# Antibody Fv variants against a Vibrio HigA2-like helix-turn-helix domain-containing protein

Target, the Vibrio HigA2-like protein: MENVKEAKDIRQDNQDIKYIIMDKIIHIKKINRYNQDLIGQMLSVSQPRVSDLLAKKTDKFSIDILLDYLRVFGWSLNLSMSKTGKLQVKLDKISPNFTGITYSHK

Starting Fv, numbered sequentially along each chain: VH: EVQLVQSGAEVKKPGSSVKVSCKASGGSFRYYAFSWVRQAPGQGLEWMGVIRTIGGNTNYAQKFQGRVTITADESTSTAYMELSSLRSEDTAVYYCARQYAPSFGLFSWGQGTLVTVSS VL: NFMLTQPHSVSESPGKTVTISCTRSSGSIGDSFVQWYQQRPGSAPTTVIYENNKRPSGVPDRFSGSIDSSSNSASLTISGLKTEDEADYYCQSFDFNTLSIVFGGGTKLTVL

This is the structural model for those sequences.
């Protein structure tokens, strides 16, 4: 009984994480006006695969591959647990690296 | 922070090929896209192509299609650009840069590699 | 398939303000982000503006970028000009039809 509840809670958390990542990818596509062809080229995946991703077919994607895709778009996911044991998810934009204008102030 | 260090200057004869390397340090190479940009003496910047290291997908500028090959080796964190059938007009400084996904802006520019093509 | 047109050269005195234009030939300037690069003689380019108006860490706030849809152009504005700002400046955008980076022709800034 206790193990059954714990297993269901973990599976729901996994589904929630997948939806959070997929929703973010859809948002990135909308803001940047990406088309599906560009998404496929950026991720090196087929057009049917892009369609499944944008339709949020969570059963066709692992959390690992979705984290890879998120990183390709310049975002990372941070997980933490609240004191009550609730999963907390935060998405952070990865800043571009800056290579080198040095300005002197006098 | 990602840093890109390129291979040294080369002198080539017309009709030959050149392969320039671009070694990345810092960050996770797997998620990077690398663009190659050249600049002939006294001229502007000219985009040549890009490789997306996740899956190895490339896009080339039409001008260079058929002559340029861009590759990446994850085990050495190195991108390569090879230009074949060299002509004197290919004399230029060749840069690699990391393409930032949201904007497709270029960051972490390498120091440049001078390729001189002379008979 | 568009071009980005910049003036060949601009000049201005130290302490003054200069604006470098970048005009898109077809489609809308707002269709994709605009970046600006500074290149000093003998050096690799460095990014001074990305995503139209953002500064990378270390770039002074006297550098600013803007978009003007009515003229179909982007602008790099440098206030409080210093002699160290003397360089070539390039705008850059992305062509979603060809999946290619497009550079402007470059502008030589002289600080007199």
């Amino acid at each position: 009984m206790e193990n059954v509840k714990e297993a269901k809670d973990i599976r729901q958390d996994n589904q929630d994480i997948k939806y959070i990542i997929m929703d973010k990818i859809i948002h990135i596509k909308k803001i940047n006006r990406y088309n599906q062809d560009l998404i496929g080229q950026m991720l090196s995946v087929s057009q049917p695969r892009v369609s499944d991703l944008l339709a949020k077919k969570t059963d066709k994607f692992s959390i690992d591959i979705l984290l890879d895709y998120l990183r390709v778009f310049g975002w990372s996911l941070n997980l933490s647990m609240s004191k009550t044991g609730k999963l907390q998810v935060k998405l952070d934009k990865i800043s571009p690296n800056f290579t080198g204008i040095t300005y002197s102030h006098k | 922070e990602v840093q890109l260090v390129q291979s040294g200057a080369e002198v080539k004869k017309p009709g030959s090929s050149v392969k320039v390397s671009c070694k990345a340090s810092g960050g996770s190479f797997r998620y990077y896209a690398f663009s190659w940009v050249r600049q002939a003496p006294g001229q502007g910047l000219e985009w040549m192509g890009v490789i997306r290291t996740i899956g190895g997908n490339t896009n080339y500028a039409q001008k260079f299609q058929g002559r340029v090959t861009i590759t990446a080796d994850e085990s050495t964190s190195t991108a390569y650009m090879e230009l074949s059938s060299l002509r004197s007009e290919d004399t230029a400084v060749y840069y690699c840069a990391r393409q930032y996904a949201p904007s497709f802006g270029l960051f972490s520019w390498g120091q440049g590699t001078l390729v001189t093509v002379s008979s | 398939n568009f071009m980005l047109t910049q003036p060949h050269s601009v000049s201005e005195s130290p302490g003054k303000t200069v604006t470098i234009s970048c005009t898109r030939s077809s489609g809308s300037i707002g269709d994709s982000f605009v970046q600006w690069y500074q290149q000093r003689p003998g050096s690799a380019p460095t990014t001074v503006i990305y995503e139209n108006n953002k500064r990378p860490s270390g770039v002074p706030d006297r550098f600013s970028g803007s978009i003007d849809s009515s003229s179909n152009s982007a602008s790099l504005t440098i206030s409080g000009l210093k002699t160290e700002d003397e360089a070539d400046y390039y705008c850059q955008s992305f062509d979603f039809n060809t999946l290619s980076i497009v550079f402007g022709g470059g502008t030589k800034l002289t600080v007199l």

All structures and effects here are computed predictions, not measurements, and real binding may differ.

## VH Y31F + VH G55S + VL F96W

In the starting design, VH Y31 hydrogen-bonds to target D68, VH G55 grazes target S44, and VL F96 rests on target Y34 and L38. Together, the mutations are predicted to diminish binding, so the start remains the current lead. VH S55 meets target S44 and VL W96 adds target R33, but VH F31 lacks the bonding hydroxyl. That may contribute, along with backbone hydrogen bonds lost at target Q41 and S44.

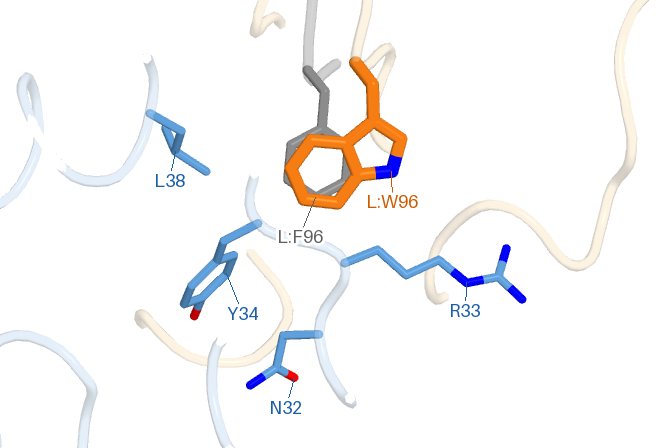
VL F96W, with the old side chain gray, the new one orange, and target N32, R33, Y34 and L38 blue. The close-ups each come from a single predicted structure, whose polar contacts are dashed; the text follows the consensus of the predictions, so the two can differ.

## VH Y31Q

VH Y31, in CDR-H1, lies against target D68 and R71. The predicted effect of glutamine is negative. It reaches only target R71, suggesting that tyrosine's length and hydroxyl are what engage the aspartate.

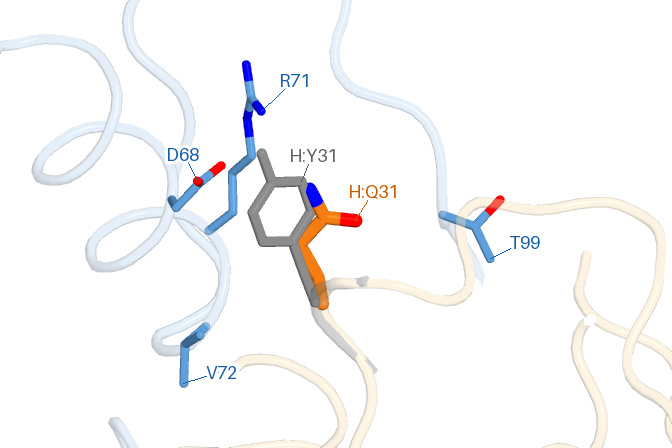
VH Y31Q beside target D68, R71 and V72.

## VH R98L

VH R98, at the base of CDR-H3, only brushes target P96 and N97. Leucine is predicted to boost binding, and this design becomes the current lead. VH L98, V2 and Y32 now gather around target F98, probably sheltering its hydrophobic ring.

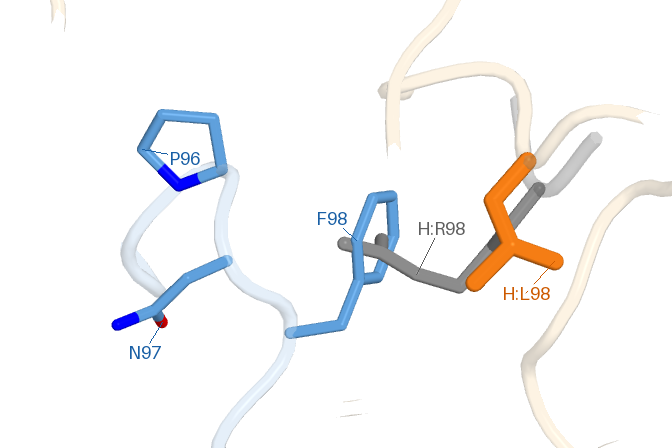
VH R98L with target P96, N97 and F98.

## VH G55R + VH N57T + VH F104G

VH G55 sits near target S44, VH N57 hydrogen-bonds to the target Q41 backbone, and VH F104 covers target Y34, L38 and M42. The predicted effect is strongly negative. VH R55 and T57 contact target S44, but the bond to target Q41 disappears and glycine leaves the hydrophobic patch uncovered. Losing the ring is a likely cause, though it is not isolated here.

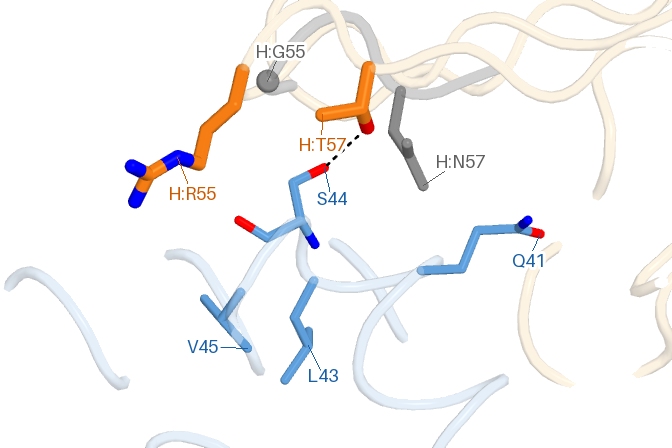
VH N57T + VH G55R near target Q41, L43, S44 and V45.

## VH F104E

This design changes only the CDR-H3 ring covering target Y34, L38 and M42. Glutamate is predicted to diminish binding. It finds no stable partner and the Fv shifts, as might be expected for a charge facing a largely nonpolar surface.

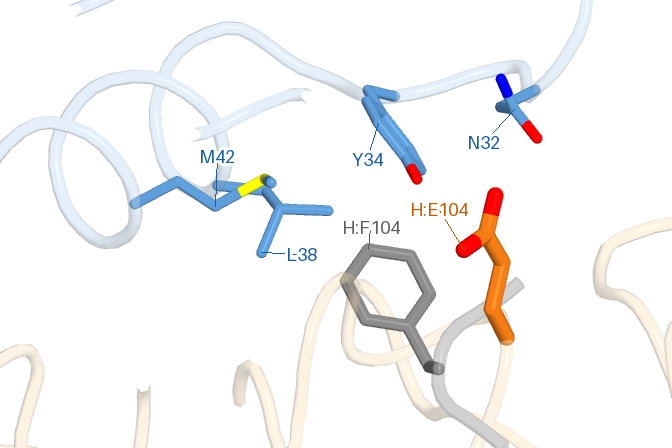
VH F104E with target Y34, L38 and M42.

## VL F94L

VL F94, in CDR-L3, presses against target L38. Leucine is predicted to diminish binding sharply. Although still hydrophobic, it makes no lasting contact, so the reach of the ring probably matters.

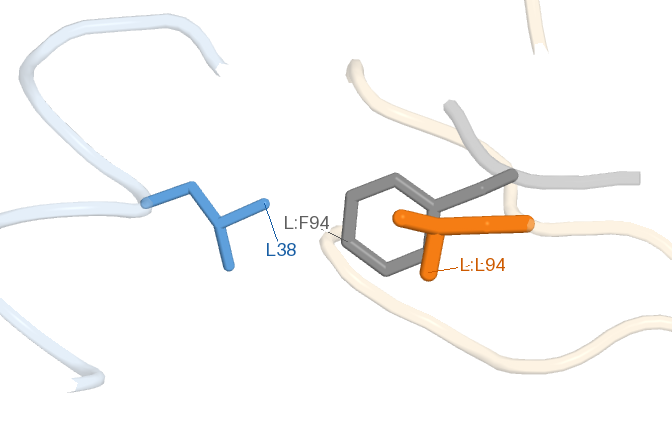
VL F94L and target L38.

## VH Y100W

VH Y100, in CDR-H3, lies along target K93 to P96 and F98, hydrogen-bonding to the target I94 backbone. Tryptophan has a negative predicted effect. It touches target G74, I94 and P96 without that bond, and its bulkier ring apparently fits this stretch less well.

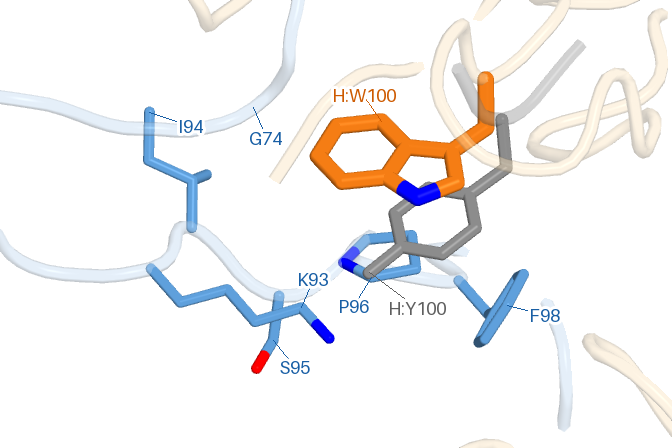
VH Y100W among target G74, K93, I94, P96 and F98.

## VH L98R + VH P102A + VH F104G

Within CDR-H3, VH L98 contacts target F98, VH P102 meets target G74 and K93, and VH F104 covers the hydrophobic patch. The combination is predicted to diminish binding greatly. The Fv moves, and VH A102 takes over target Y34, L38 and M42, probably a poor substitute for a ring. The cluster around target F98 also dissolves, so the loss may be shared among the mutations.

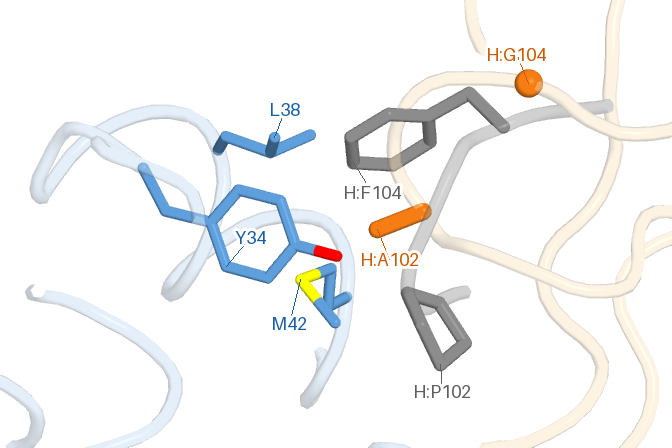
VH P102A + VH F104G at target Y34, L38 and M42, with the old binder superposed on the new pose.

## VH I54L + VH Y100W + VL F96G

VH I54 touches target D68 and V72, and VH Y100 bonds to the target I94 backbone. VL F96 contacts target R33 and L38, with a backbone hydrogen bond to target N35. Here the predicted effect is negative. VH L54 loses target V72, VH W100 lacks the tyrosine's bond, and VL G96 disengages. The tryptophan is unfavorable alone, which leaves the cost of the others uncertain.

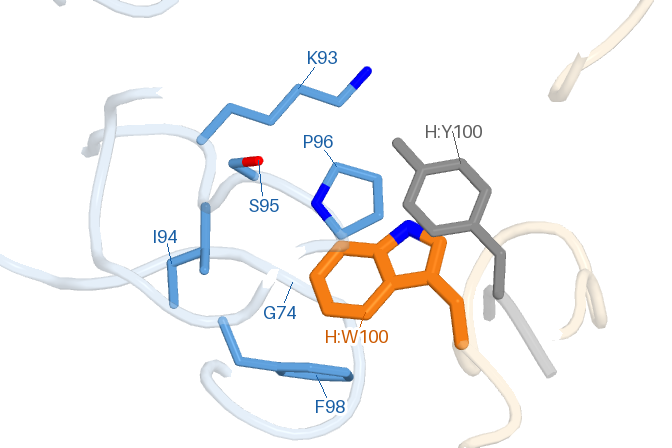
VH Y100W alongside target G74, I94, S95, P96 and F98.

## VH P102M

VH P102 sits against target G74 and K93. For methionine, the predicted effect is strongly negative. It reaches target I28 and makes a backbone hydrogen bond to target Y34, but the Fv shifts and VH V2, Y32 and L98 release target F98. The rearrangement may cost more than the new contacts return.

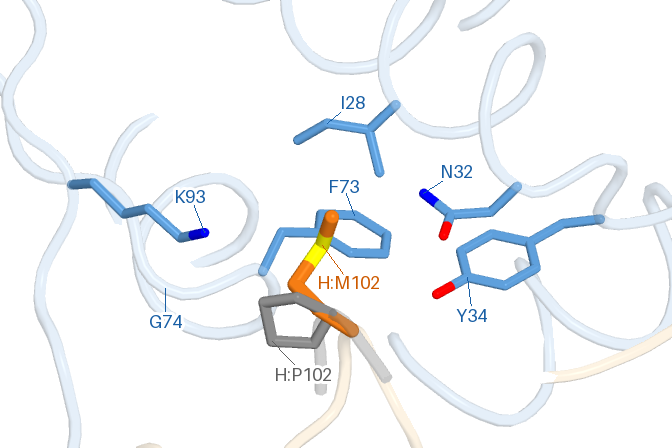
VH P102M with target I28, Y34, G74 and K93.

## VL F94V

Valine replaces the VL ring that meets target L38. It is predicted to diminish binding severely. The contact vanishes and the pose changes, which suggests that, as with leucine, a smaller aliphatic side chain cannot span the gap.

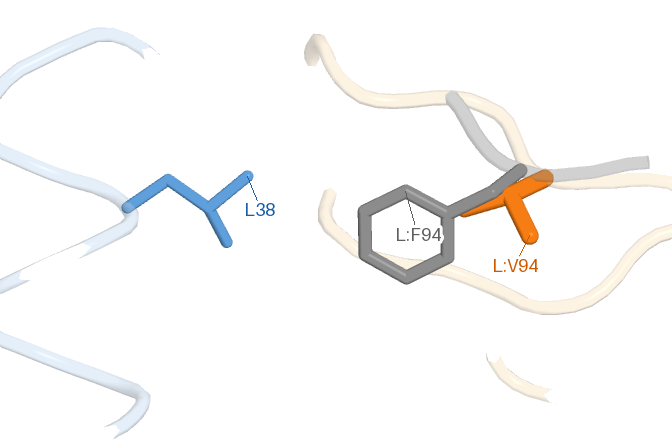
VL F94V and target L38.

## VH R52K

VH R52, in CDR-H2, lies over target Q41 and M42 and hydrogen-bonds to the glutamine. The predicted effect of lysine is strongly negative. It only skims these residues in an altered pose, and VH N57 and N59 also lose contacts with target Q41. A broad, flat group seems to matter more here than positive charge.

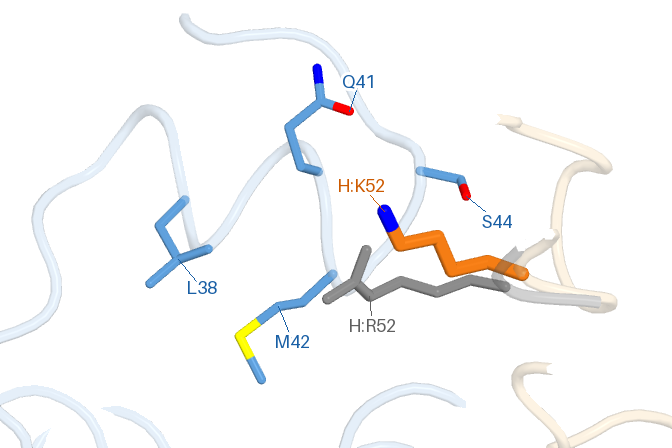
VH R52K near target Q41, M42 and S44.

## VH F107D

VH F107, late in CDR-H3, rests on target P96. Aspartate is predicted to boost binding and joins VH R98L in the current lead. VH D107 lies along target P96 to F98, hydrogen-bonds to the target N97 backbone, and pairs backbone to backbone with target T99. VH S108 also bonds to target N97, and VL Q38 to target Y103. This polar fit to the target's C-terminal loop apparently outweighs the loss of the VH V2, Y32 and L98 contacts with target F98.

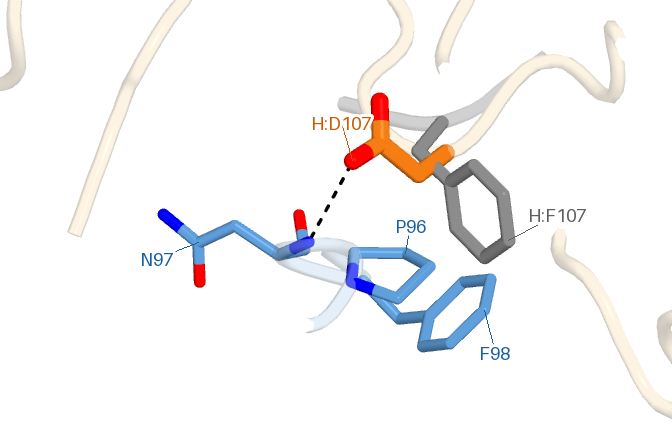
VH F107D at target P96, N97 and F98, with the old binder superposed on the new pose.

## VH G55R + VH S108Q + VL F96I

VH G55 grazes target S44, VH S108 bonds to the target N97 backbone, and VL F96 contacts target Y34 and L38. This design is predicted to diminish binding. Each replacement finds partners: VH R55 at target S44, VH Q108 at the target N97 and F98 backbone, and VL I96 at target N35 and L38. The cost may lie in the ring's lost contact with target Y34, or in hydrogen bonds lost between VH I54 and target S44 and between VL R40 and target T102.

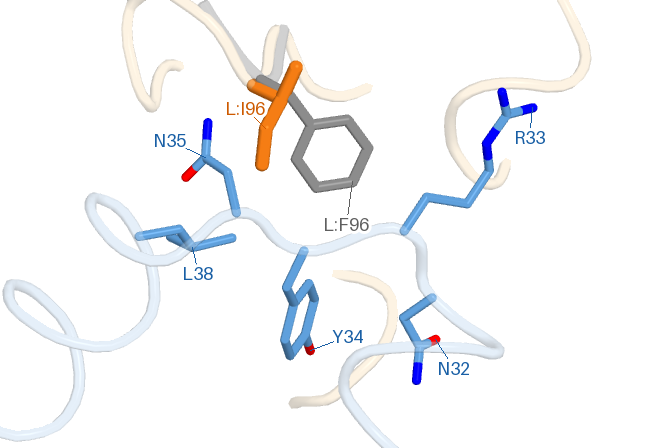
VL F96I beside target Y34, N35 and L38.

## VH R52Y + VH I54L + VH L98R

VH R52 bonds to target Q41 and touches target M42. VH I54 meets target D68 and V72 and has a backbone bond to target S44, while VH L98 now has no consistent partner. The predicted effect is positive, making this the current lead. VH Y52 lies over target Q41 and M42, consistent with a preference for flat groups. VH L54 gives up the backbone bond but adds target Y69, and VH R98 merely brushes target N97. Better CDR-H2 packing is plausible, and restoring arginine may cost little once VH L98 is idle, but no single mutation can be credited.

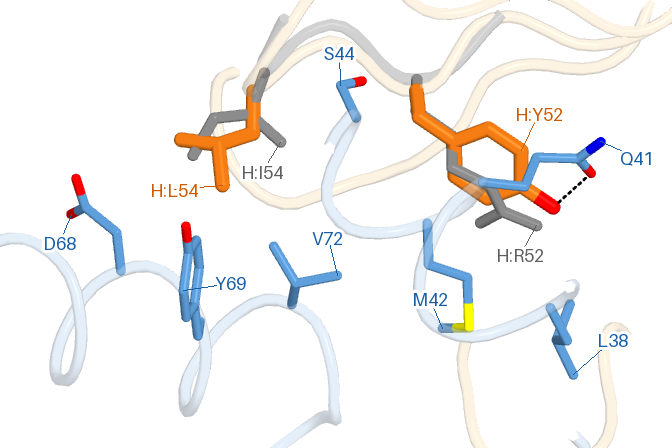
VH I54L + VH R52Y with target Q41, M42, D68, Y69 and V72.

## VH L54R + VH P102Y + VH F104E

VH L54 contacts target D68, Y69 and V72. VH P102 touches target N32 and has a backbone bond to target Y34, while VH F104 covers the hydrophobic patch. These mutations are predicted to diminish binding. VH R54 gains a salt bridge to target D68 and VH Y102 reaches target K93, but VH E104 scarcely meets the patch. The glutamate, unfavorable alone earlier, may mask any gain.

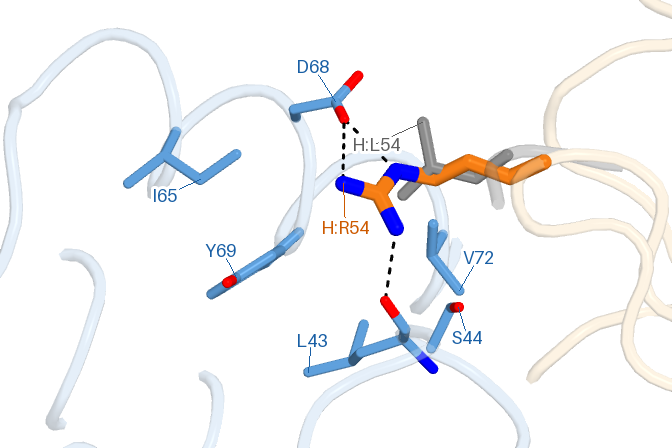
VH L54R among target L43, D68, Y69 and V72.

## VH P102H

Histidine replaces the VH proline beside target N32 and Y34. The predicted effect is about neutral, and the current lead keeps proline. VH H102 trades those contacts for target K93, apparently an even exchange.

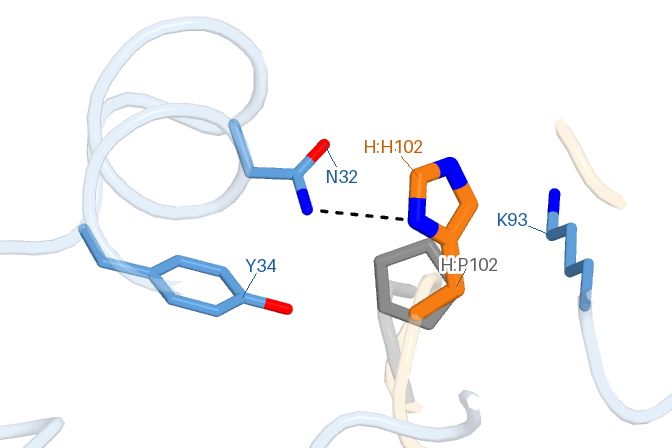
VH P102H with target N32, Y34 and K93.

## VH R52Y + VH I54L + VH F107D

The best design overall carries these mutations, with VH 98 back at its original arginine. Together they are predicted to boost binding greatly over the start, and the interface is modelled with confidence.

Final sequence: VH: EVQLVQSGAEVKKPGSSVKVSCKASGGSFRYYAFSWVRQAPGQGLEWMGVIYTLGGNTNYAQKFQGRVTITADESTSTAYMELSSLRSEDTAVYYCARQYAPSFGLDSWGQGTLVTVSS VL: NFMLTQPHSVSESPGKTVTISCTRSSGSIGDSFVQWYQQRPGSAPTTVIYENNKRPSGVPDRFSGSIDSSSNSASLTISGLKTEDEADYYCQSFDFNTLSIVFGGGTKLTVL

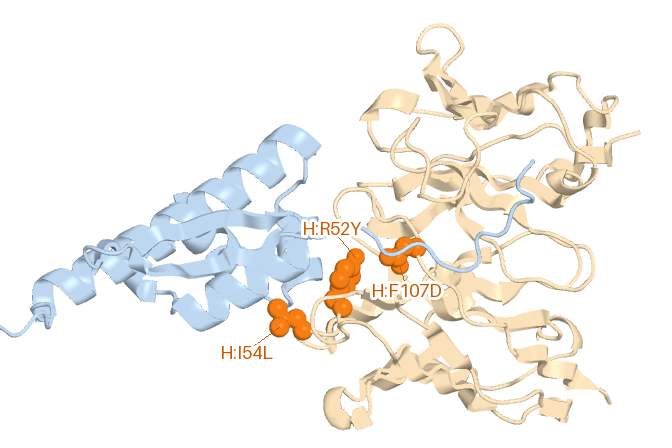
The final complex, with the target pale blue, the binder pale orange, and side chains that differ from the start as orange spheres.

## What this target wants from a binder

The predictions favor aromatic cover for target Y34, L38 and M42, supplied by phenylalanines at VH 104 and VL 94. VL F96 joins them, though it is only varied in combinations. In CDR-H2, they favor VH Y52 paired with VH L54, spanning target Q41 and M42 and the helix bearing target D68, Y69 and V72. Tyrosine suits VH 31, where it bonds to target D68, and is preferred to tryptophan at VH 100.

Along the target's C-terminal loop, the predictions favor aspartate at VH 107 for hydrogen bonding to the backbone, with the VL framework contacting the stretch out to target S104. Leucine at VH 98 appears useful while it can reach target F98.

Changes to avoid, on these predictions, are smaller aliphatic residues at VL 94, glutamate and probably glycine at VH 104, lysine at VH 52, glutamine at VH 31, and methionine at VH 102, where proline and histidine fare about equally.